The target is a DUF5615 domain-containing protein from a Thermoproteota archaeon.

Target sequence: MKVLTVGDLGIRGADDEEVLEAAAGLRVPLLSLDVKDFSRLHVSWLNGRMAHFGIILVSTKSLRILGPGGVAARVVEVLGWYRGQTGWVHYV

Starting nanobody, numbered sequentially along the chain: QVQLQESGGGLVQAGGSLRLSCAVSGITFGYYRVYWYRQAPGKQRELVAIITNKDRTIYADSAKGRFTISRDNTKNTVYLQMDNLKPEDTAVYYCNANYDFGHYWGQGTQVTVSS

Modelled complex:
């Protein structure tokens, strides 16, 4: 099971919508620390009746508490929970 | 029912050009995104290009500078202009529409680039 991060795209300088479009085009969930902007994009996509393949949003608080390893473990769990589903957002 | 039909594939020599079309029917309003994918024998399907509902375009690295995606809303058709074709571009090309909370696929069109 694969997830896309901003660095994985090879599209440096891309805006957040371009990143989400690329993840949807690759048919994978998107992982980001940019909770505010991607929460807003999710609502925009809902209003436009658009489907993505999932967004995992990690707050800086969660990253601080769990550490990178703890976040990675949680991401694996979330990917298992939503496997095959579209349009979901999960906050870590 | 949303339906997509690709056309314009064929055999072309390296360095040549082709224009693929993706005709979209069953759309009741013009809010949709189209993705072009390709799949070569024995390989995974890969993204080639995206045109958004705001006509912004995004290209995979393999397509950048050689391929151009565009849309004619009066015909509900999306095009993939492919220039300077290489044998590695040989694949079945598929279009996909992101519309009304769904993703809809065409049947694919074969592109074969000979050296």
């Amino acid at each position: 099971m694969k997830v896309l991060t901003v660095g994985d795209l090879g599209i440096r300088g891309a805006d957040d919508e371009e990143v989400l479009e690329a993840a949807a085009g690759l048919r994978v969930p998107l992982l980001s620390l940019d909770v505010k902007d991607f929460s807003r994009l999710h609502v925009s996509w809902l209003n436009g009746r658009m489907a993505h393949f999932g967004i995992i949003l990690v707050s800086t608080k969660s990253l601080r508490i769990l550490g990178p390893g703890g976040v990675a473990a949680r991401v694996v769990e979330v990917l298992g929970w939503y496997r095959g589903q579209t349009g979901w957002v999960h906050y870590v | 029912q949303v339906q997509l039909q690709e056309s314009g594939g064929g055999l072309v020599q390296a360095g040549g050009s082709l224009r693929l079309s993706c005709a979209v029917s069953g759309i009741t309003f013009g809010y949709y995104r189209v993705y072009w994918y390709r799949q070569a024998p024995g390989k995974q399907r890969e993204l080639v290009a995206i045109i958004t509902n705001k006509d912004r375009t995004i290209y995979a690295d393999s397509a950048k500078g050689r391929f151009t995606i565009s849309r004619d809303n009066t015909k509900n058709t999306v095009y993939l202009q492919m220039d300077n074709l290489k044998p590695e571009d040989t694949a079945v090309y598929y279009c996909n529409a992101n519309y009304d909370f769904g993703h809809y696929w065409g049947q694919g069109t074969q592109v074969t680039v000979s050296s």

All structures and outcomes here are computed, not measured.

## Step 1: Y31F and T52D

The binder's Y31, in CDR1, has no steady target contact, while T52, in CDR2, rests against target E21. Do Y31F and T52D loosen the modelled hold?

Prediction: Yes, the hold is reduced, so the starting design remains the running best. No reliable pose emerges. Aspartate may be repelled by target E21, though the mutations are not tested separately.

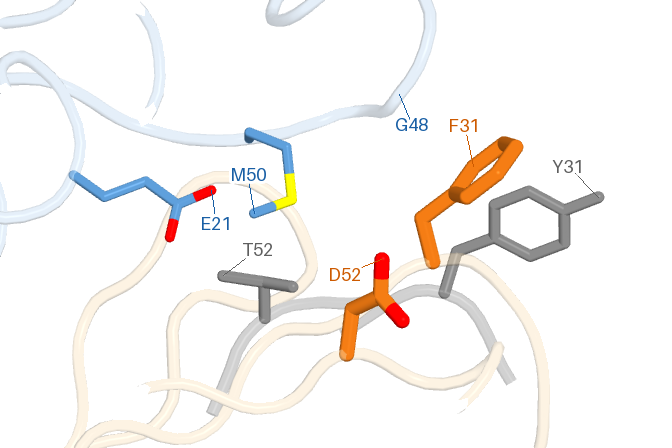
Y31F and T52D near target E21, G48 and M50, with old side chains gray, new ones orange and target residues blue. The close-ups each come from a single predicted structure, whose polar contacts are dashed; a bond that most other predictions lack is treated as absent in the text.

## Step 2: G30N and R33K

In CDR1, G30 makes no lasting contact, but R33 forms salt bridges with target E17 and E21 and lies against W45 and M50. Do G30N and R33K give better predicted affinity than the running best?

Prediction: No, poorer affinity. The variant cannot be placed with confidence, so its contacts offer no explanation.

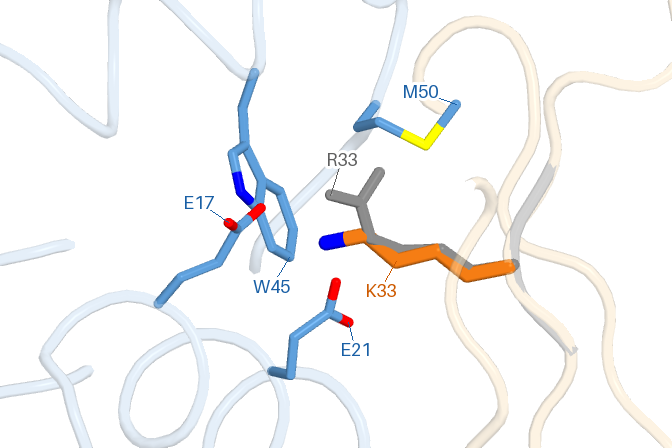
R33K overlaid on the earlier pose, with target E17, E21, W45 and M50.

## Step 3: R33K and F101L

R33 pairs with the target's glutamates, while F101, in CDR3, touches target L46 and R49 and shares a backbone hydrogen bond with R49. Would R33K with F101L be a gain or a loss?

Prediction: A loss for binding, with an uncertain pose. Both lysine variants lose, perhaps because lysine cannot reproduce arginine's geometry, but each carries another mutation.

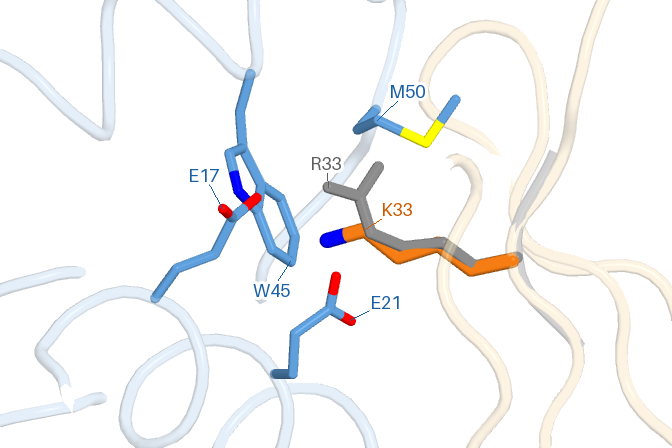
R33K superimposed on the earlier pose, beside target E17, E21, W45 and M50.

## Step 4: Y35Q and I50V

Y35, in CDR1, hydrogen-bonds to target E21 and covers G25. The binder's I50, in CDR2, also meets E21. Do Y35Q and I50V tend to improve or spoil predicted binding?

Prediction: They tend to spoil it. No dependable pose appears; the smaller side chains may cover the target helix less well.

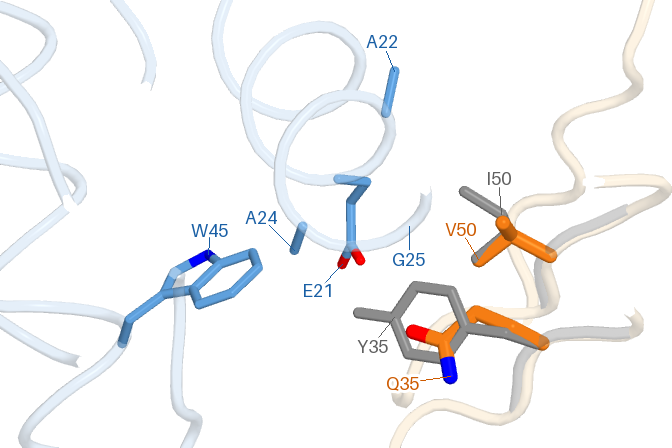
Y35Q and I50V overlaid on the earlier pose, near target E21, A22 and G25.

## Step 5: R33H and F101D

R33 reaches target E17 and E21, and the binder's F101 leans on target L46 and R49. Do R33H and F101D weaken the modelled grip?

Prediction: Yes, greatly, and the pose is unresolved. Aspartate plausibly makes a poor neighbour for the target's nonpolar L46, although histidine may share the blame.

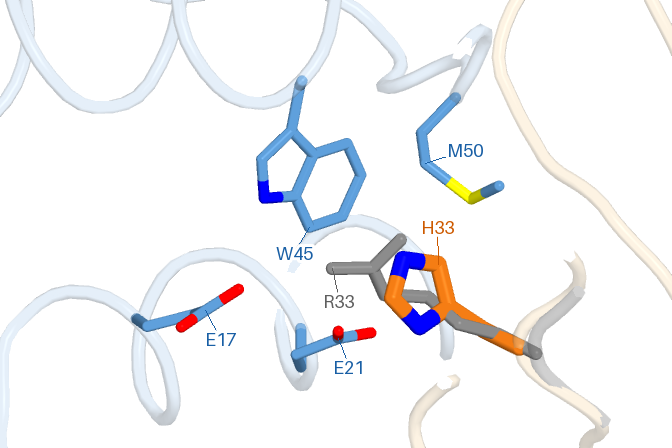
R33H laid over the earlier pose, with target E17, E21, W45 and M50.

## Step 6: F29Y and H103F

F29, in CDR1, grazes target R49. H103, in CDR3, hydrogen-bonds to the backbone of target A51 and touches F53. Do F29Y and H103F raise predicted affinity?

Prediction: Yes, far better affinity, and this becomes the running best. Y29 now rests on target R49, and the binder's F103 on target A51 and F53. The hydrogen bond from position 103 disappears, as does binder Y35's bond to target E21. Better aromatic packing probably outweighs these losses, but neither mutation can be credited alone.

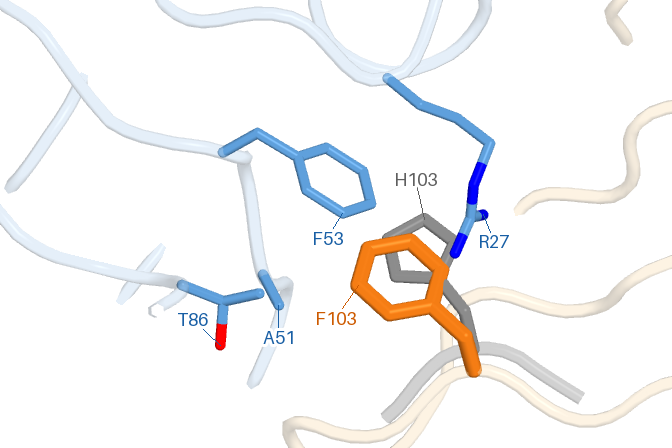
H103F among target R27, A51, F53 and T86.

## Step 7: R33A and F103Y

R33 still bridges target E17 and E21, while the binder's F103 covers target A51 and F53. Would R33A with F103Y be a gain or a loss?

Prediction: A loss for binding. A33 only brushes target E21 and M50. Binder Y103 keeps the packing and hydrogen-bonds to target A51's backbone, and binder Y35 regains its bond to target E21. Those bonds apparently cannot offset what alanine gives up.

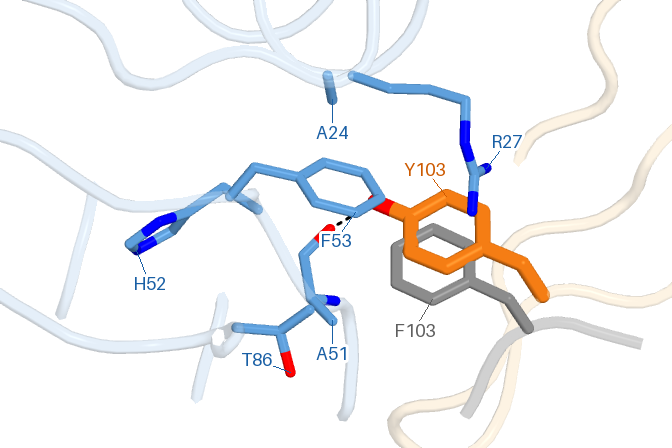
F103Y beside target A51, H52 and F53.

## Step 8: Y29D and F103R

Binder Y29 sits against target R49, and F103 against target A51 and F53. Are Y29D and F103R expected to improve or spoil binding?

Prediction: They spoil it badly, leaving no trustworthy pose. Replacing rings with charged groups likely sacrifices nonpolar packing.

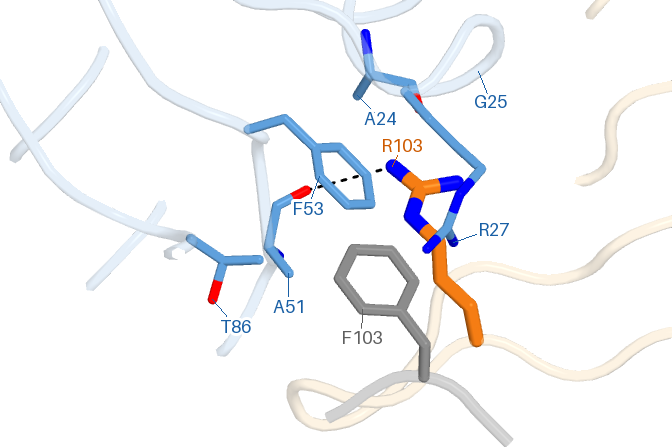
F103R near target R27, A51 and F53.

## Step 9: Y35Q and R56H

Y35 lies over target G25, and R56, in CDR2, forms salt bridges with target D15 and E18. Do Y35Q and R56H reduce the computed hold?

Prediction: Yes, sharply. Q35 has no steady contact. H56 touches and hydrogen-bonds to target E18, but the salt bridges are gone, and binder I58 leaves target E21. Both Y35Q variants lose, suggesting that the ring matters, though the lost charge may too.

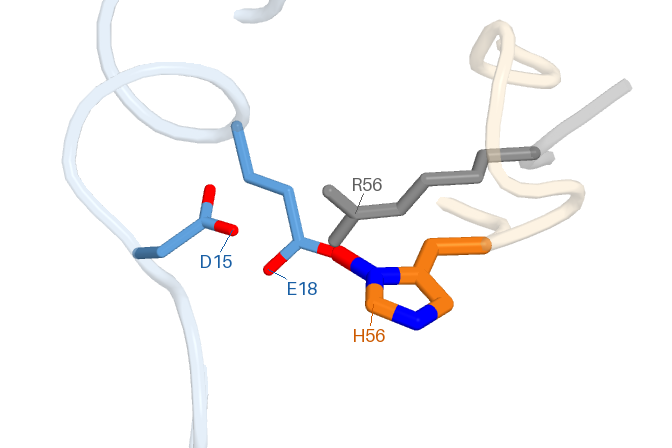
R56H with target D15 and E18.

## Step 10: D100A and F103W

D100, in CDR3, holds target R49 through a salt bridge and a backbone hydrogen bond; F103 meets target A51 and F53. Do D100A and F103W beat the running best in predicted affinity?

Prediction: No, far poorer affinity. A100 keeps only the backbone bond, and W103 touches target A24 and F53 but no longer A51. Binder Y35 bonds to target E21 again. The missing charge pair, the bulkier ring or both could be responsible.

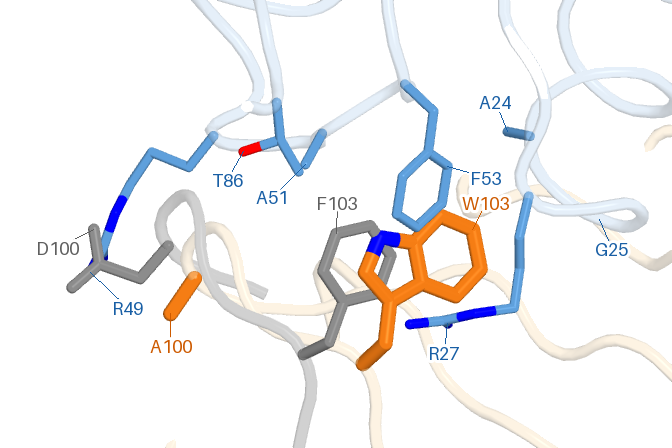
F103W and D100A with target A24, R49, A51 and F53.

## Step 11: Y31R and I58W

Y31 skims target G48, while I58, in CDR2, nestles against target E18 and E21. Would Y31R with I58W be a gain or a loss?

Prediction: A loss for binding. R31 finds no stable partner and W58 only grazes target I11, although binder Y35 recovers its bond to target E21. Tryptophan may be too large to settle against the helix.

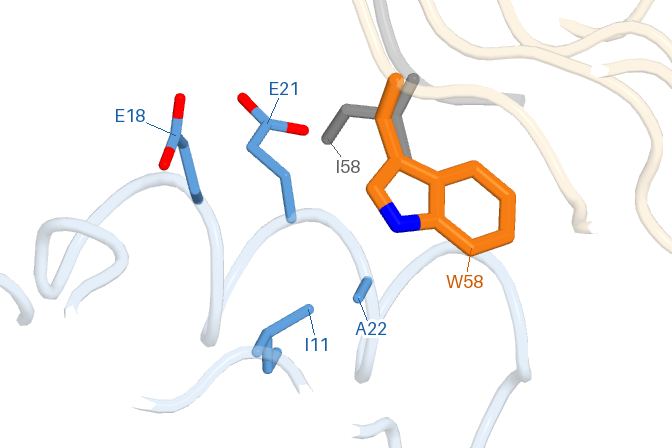
I58W near target I11, E18, E21 and A22.

## Step 12: F101W and F103N

The binder's F101 contacts target L46 and R49, and its F103 contacts target A51 and F53. Do F101W and F103N help or harm predicted binding?

Prediction: They harm it severely, and no convincing pose emerges. Small, polar asparagine probably cannot replace a ring's packing, and tryptophan may crowd its site.

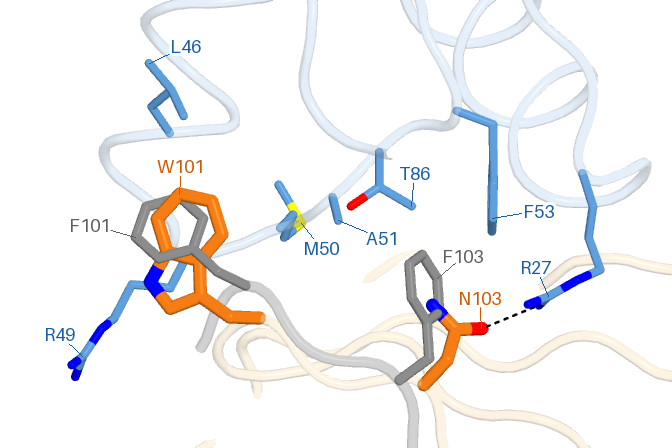
F101W and F103N with target L46, R49, A51 and F53.

## Step 13: D100R and F103V

D100 pairs with target R49, while binder F103 rests on target A51 and F53. Do D100R and F103V loosen the modelled hold?

Prediction: Yes, by a wide margin, with no reliable pose. Arginine would face the like charge of target R49, and valine may be too short to replace the ring.

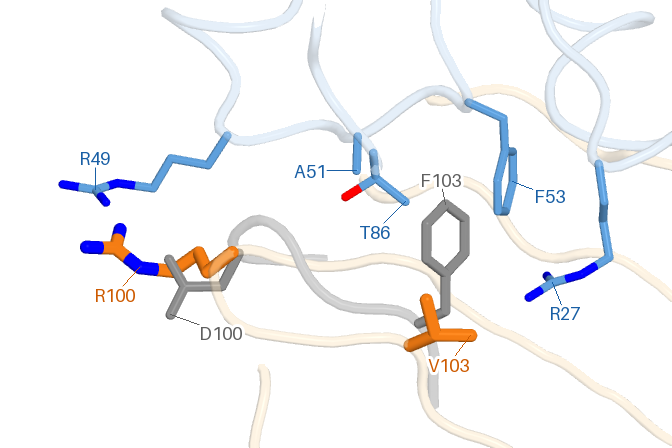
F103V and D100R overlaid on the earlier pose, with target R49, A51 and F53.

## Step 14: R33I and I58N

R33 has salt bridges to target E17 and E21 and touches W45 and M50. Binder I58 meets target E18 and E21. Do R33I and I58N give better predicted affinity?

Prediction: Yes, better affinity, and both enter the running best. I33 keeps contact with target W45 and M50, while binder N58 has no steady partner. Elsewhere in the binder, Y35 hydrogen-bonds to target E21's backbone, I50 reaches target A22, and R56 switches its salt bridge from target E18 to E17. R33's salt bridges thus seem dispensable, perhaps because isoleucine preserves packing that alanine cannot.

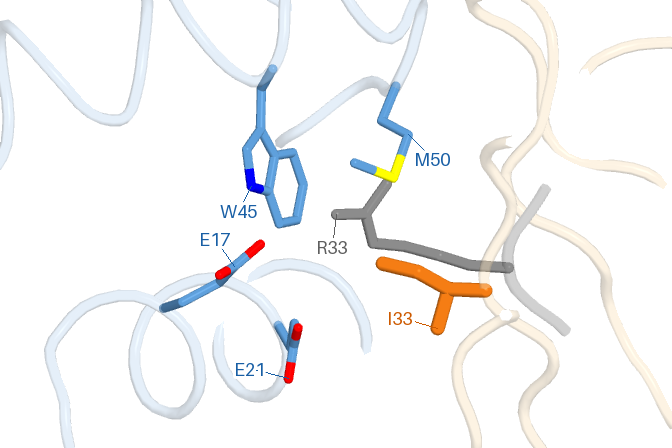
R33I with target E17, E21, W45 and M50.

## Step 15: I33S and T52S

I33 lies against target W45 and M50, and binder T52 against target E21. Would I33S with T52S be a gain or a loss?

Prediction: A gain for binding, giving a new running best. S33 trades its packing for a hydrogen bond to target E21, which S52 still touches. Binder Y35 and I50 now press against E21 too, and Y35's bond moves to that glutamate's side chain. I50 releases target A22, and R56 releases target E17. The small serines may let the binder close around E21, with S33 supplying a hydroxyl that alanine lacks.

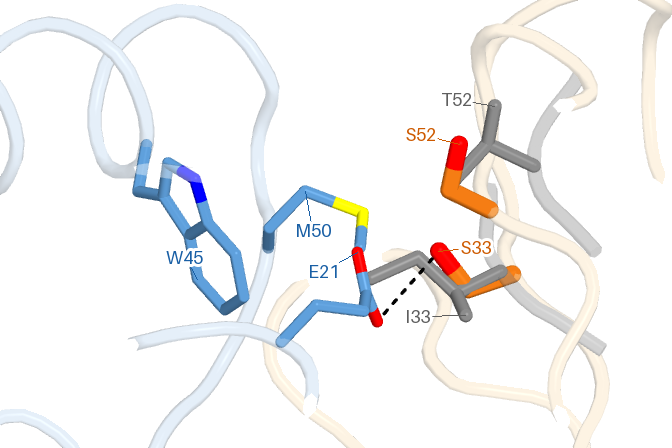
I33S and T52S with target E21, W45 and M50.

## Step 16: Y35E and K54L

Y35 hydrogen-bonds to target E21 and covers E21, A24 and G25. K54, in CDR2, forms a salt bridge with target E17. Do Y35E and K54L tend to improve or spoil predicted binding?

Prediction: They spoil it greatly, so the running best stands. The pose is uncertain, but adding negative charge and removing positive charge probably suits this acidic helix poorly.

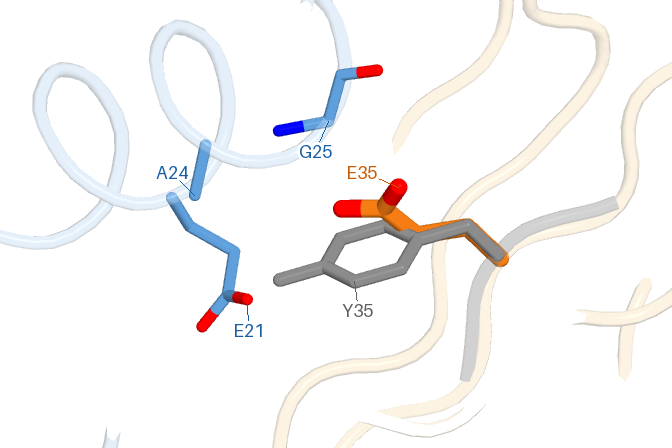
Y35E overlaid on the earlier pose, with target E21, A24 and G25.

## What this target wants

The overall best comes from step 15. It carries F29Y, R33S, T52S, I58N and H103F, has a confidently modelled interface, and is predicted to bind far better than the start.

Final sequence: QVQLQESGGGLVQAGGSLRLSCAVSGITYGYYSVYWYRQAPGKQRELVAIISNKDRTNYADSAKGRFTISRDNTKNTVYLQMDNLKPEDTAVYYCNANYDFGFYWGQGTQVTVSS

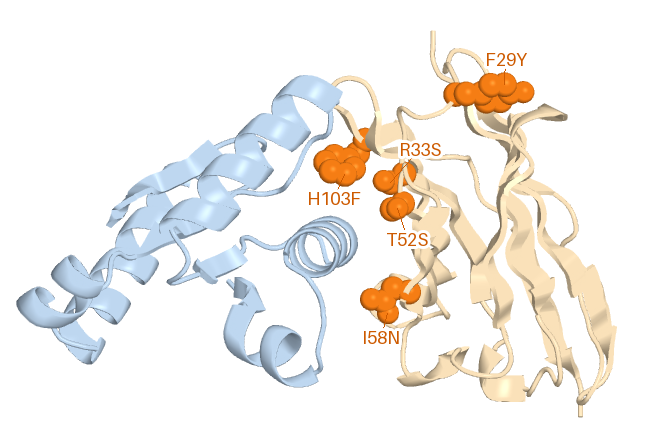
The final complex, with the target pale blue, the binder pale orange and side chains that differ from the start as orange spheres.

Along the target's acidic helix, the predictions favor surrounding E21 with small hydroxyl side chains at binder positions 33 and 52, alongside Y35 and I50. They favor keeping the positive K54 and R56 opposite target D15, E17 and E18. The framework's Y37, L47 and W105, never varied, cover target G25 to R27.

In CDR3, they favor the acidic D100 against target R49, phenylalanine at 101 against target L46 and R49, and phenylalanine at 103 against target A51 and F53. The unchanged N98 bonds to target A51's backbone.

They disfavor acids at binder positions 35 and 52, a bulky ring at 58, losing the charge at 100, and replacing Y35, F101 or F103. Because the mutations come in pairs, each single-position preference remains an inference.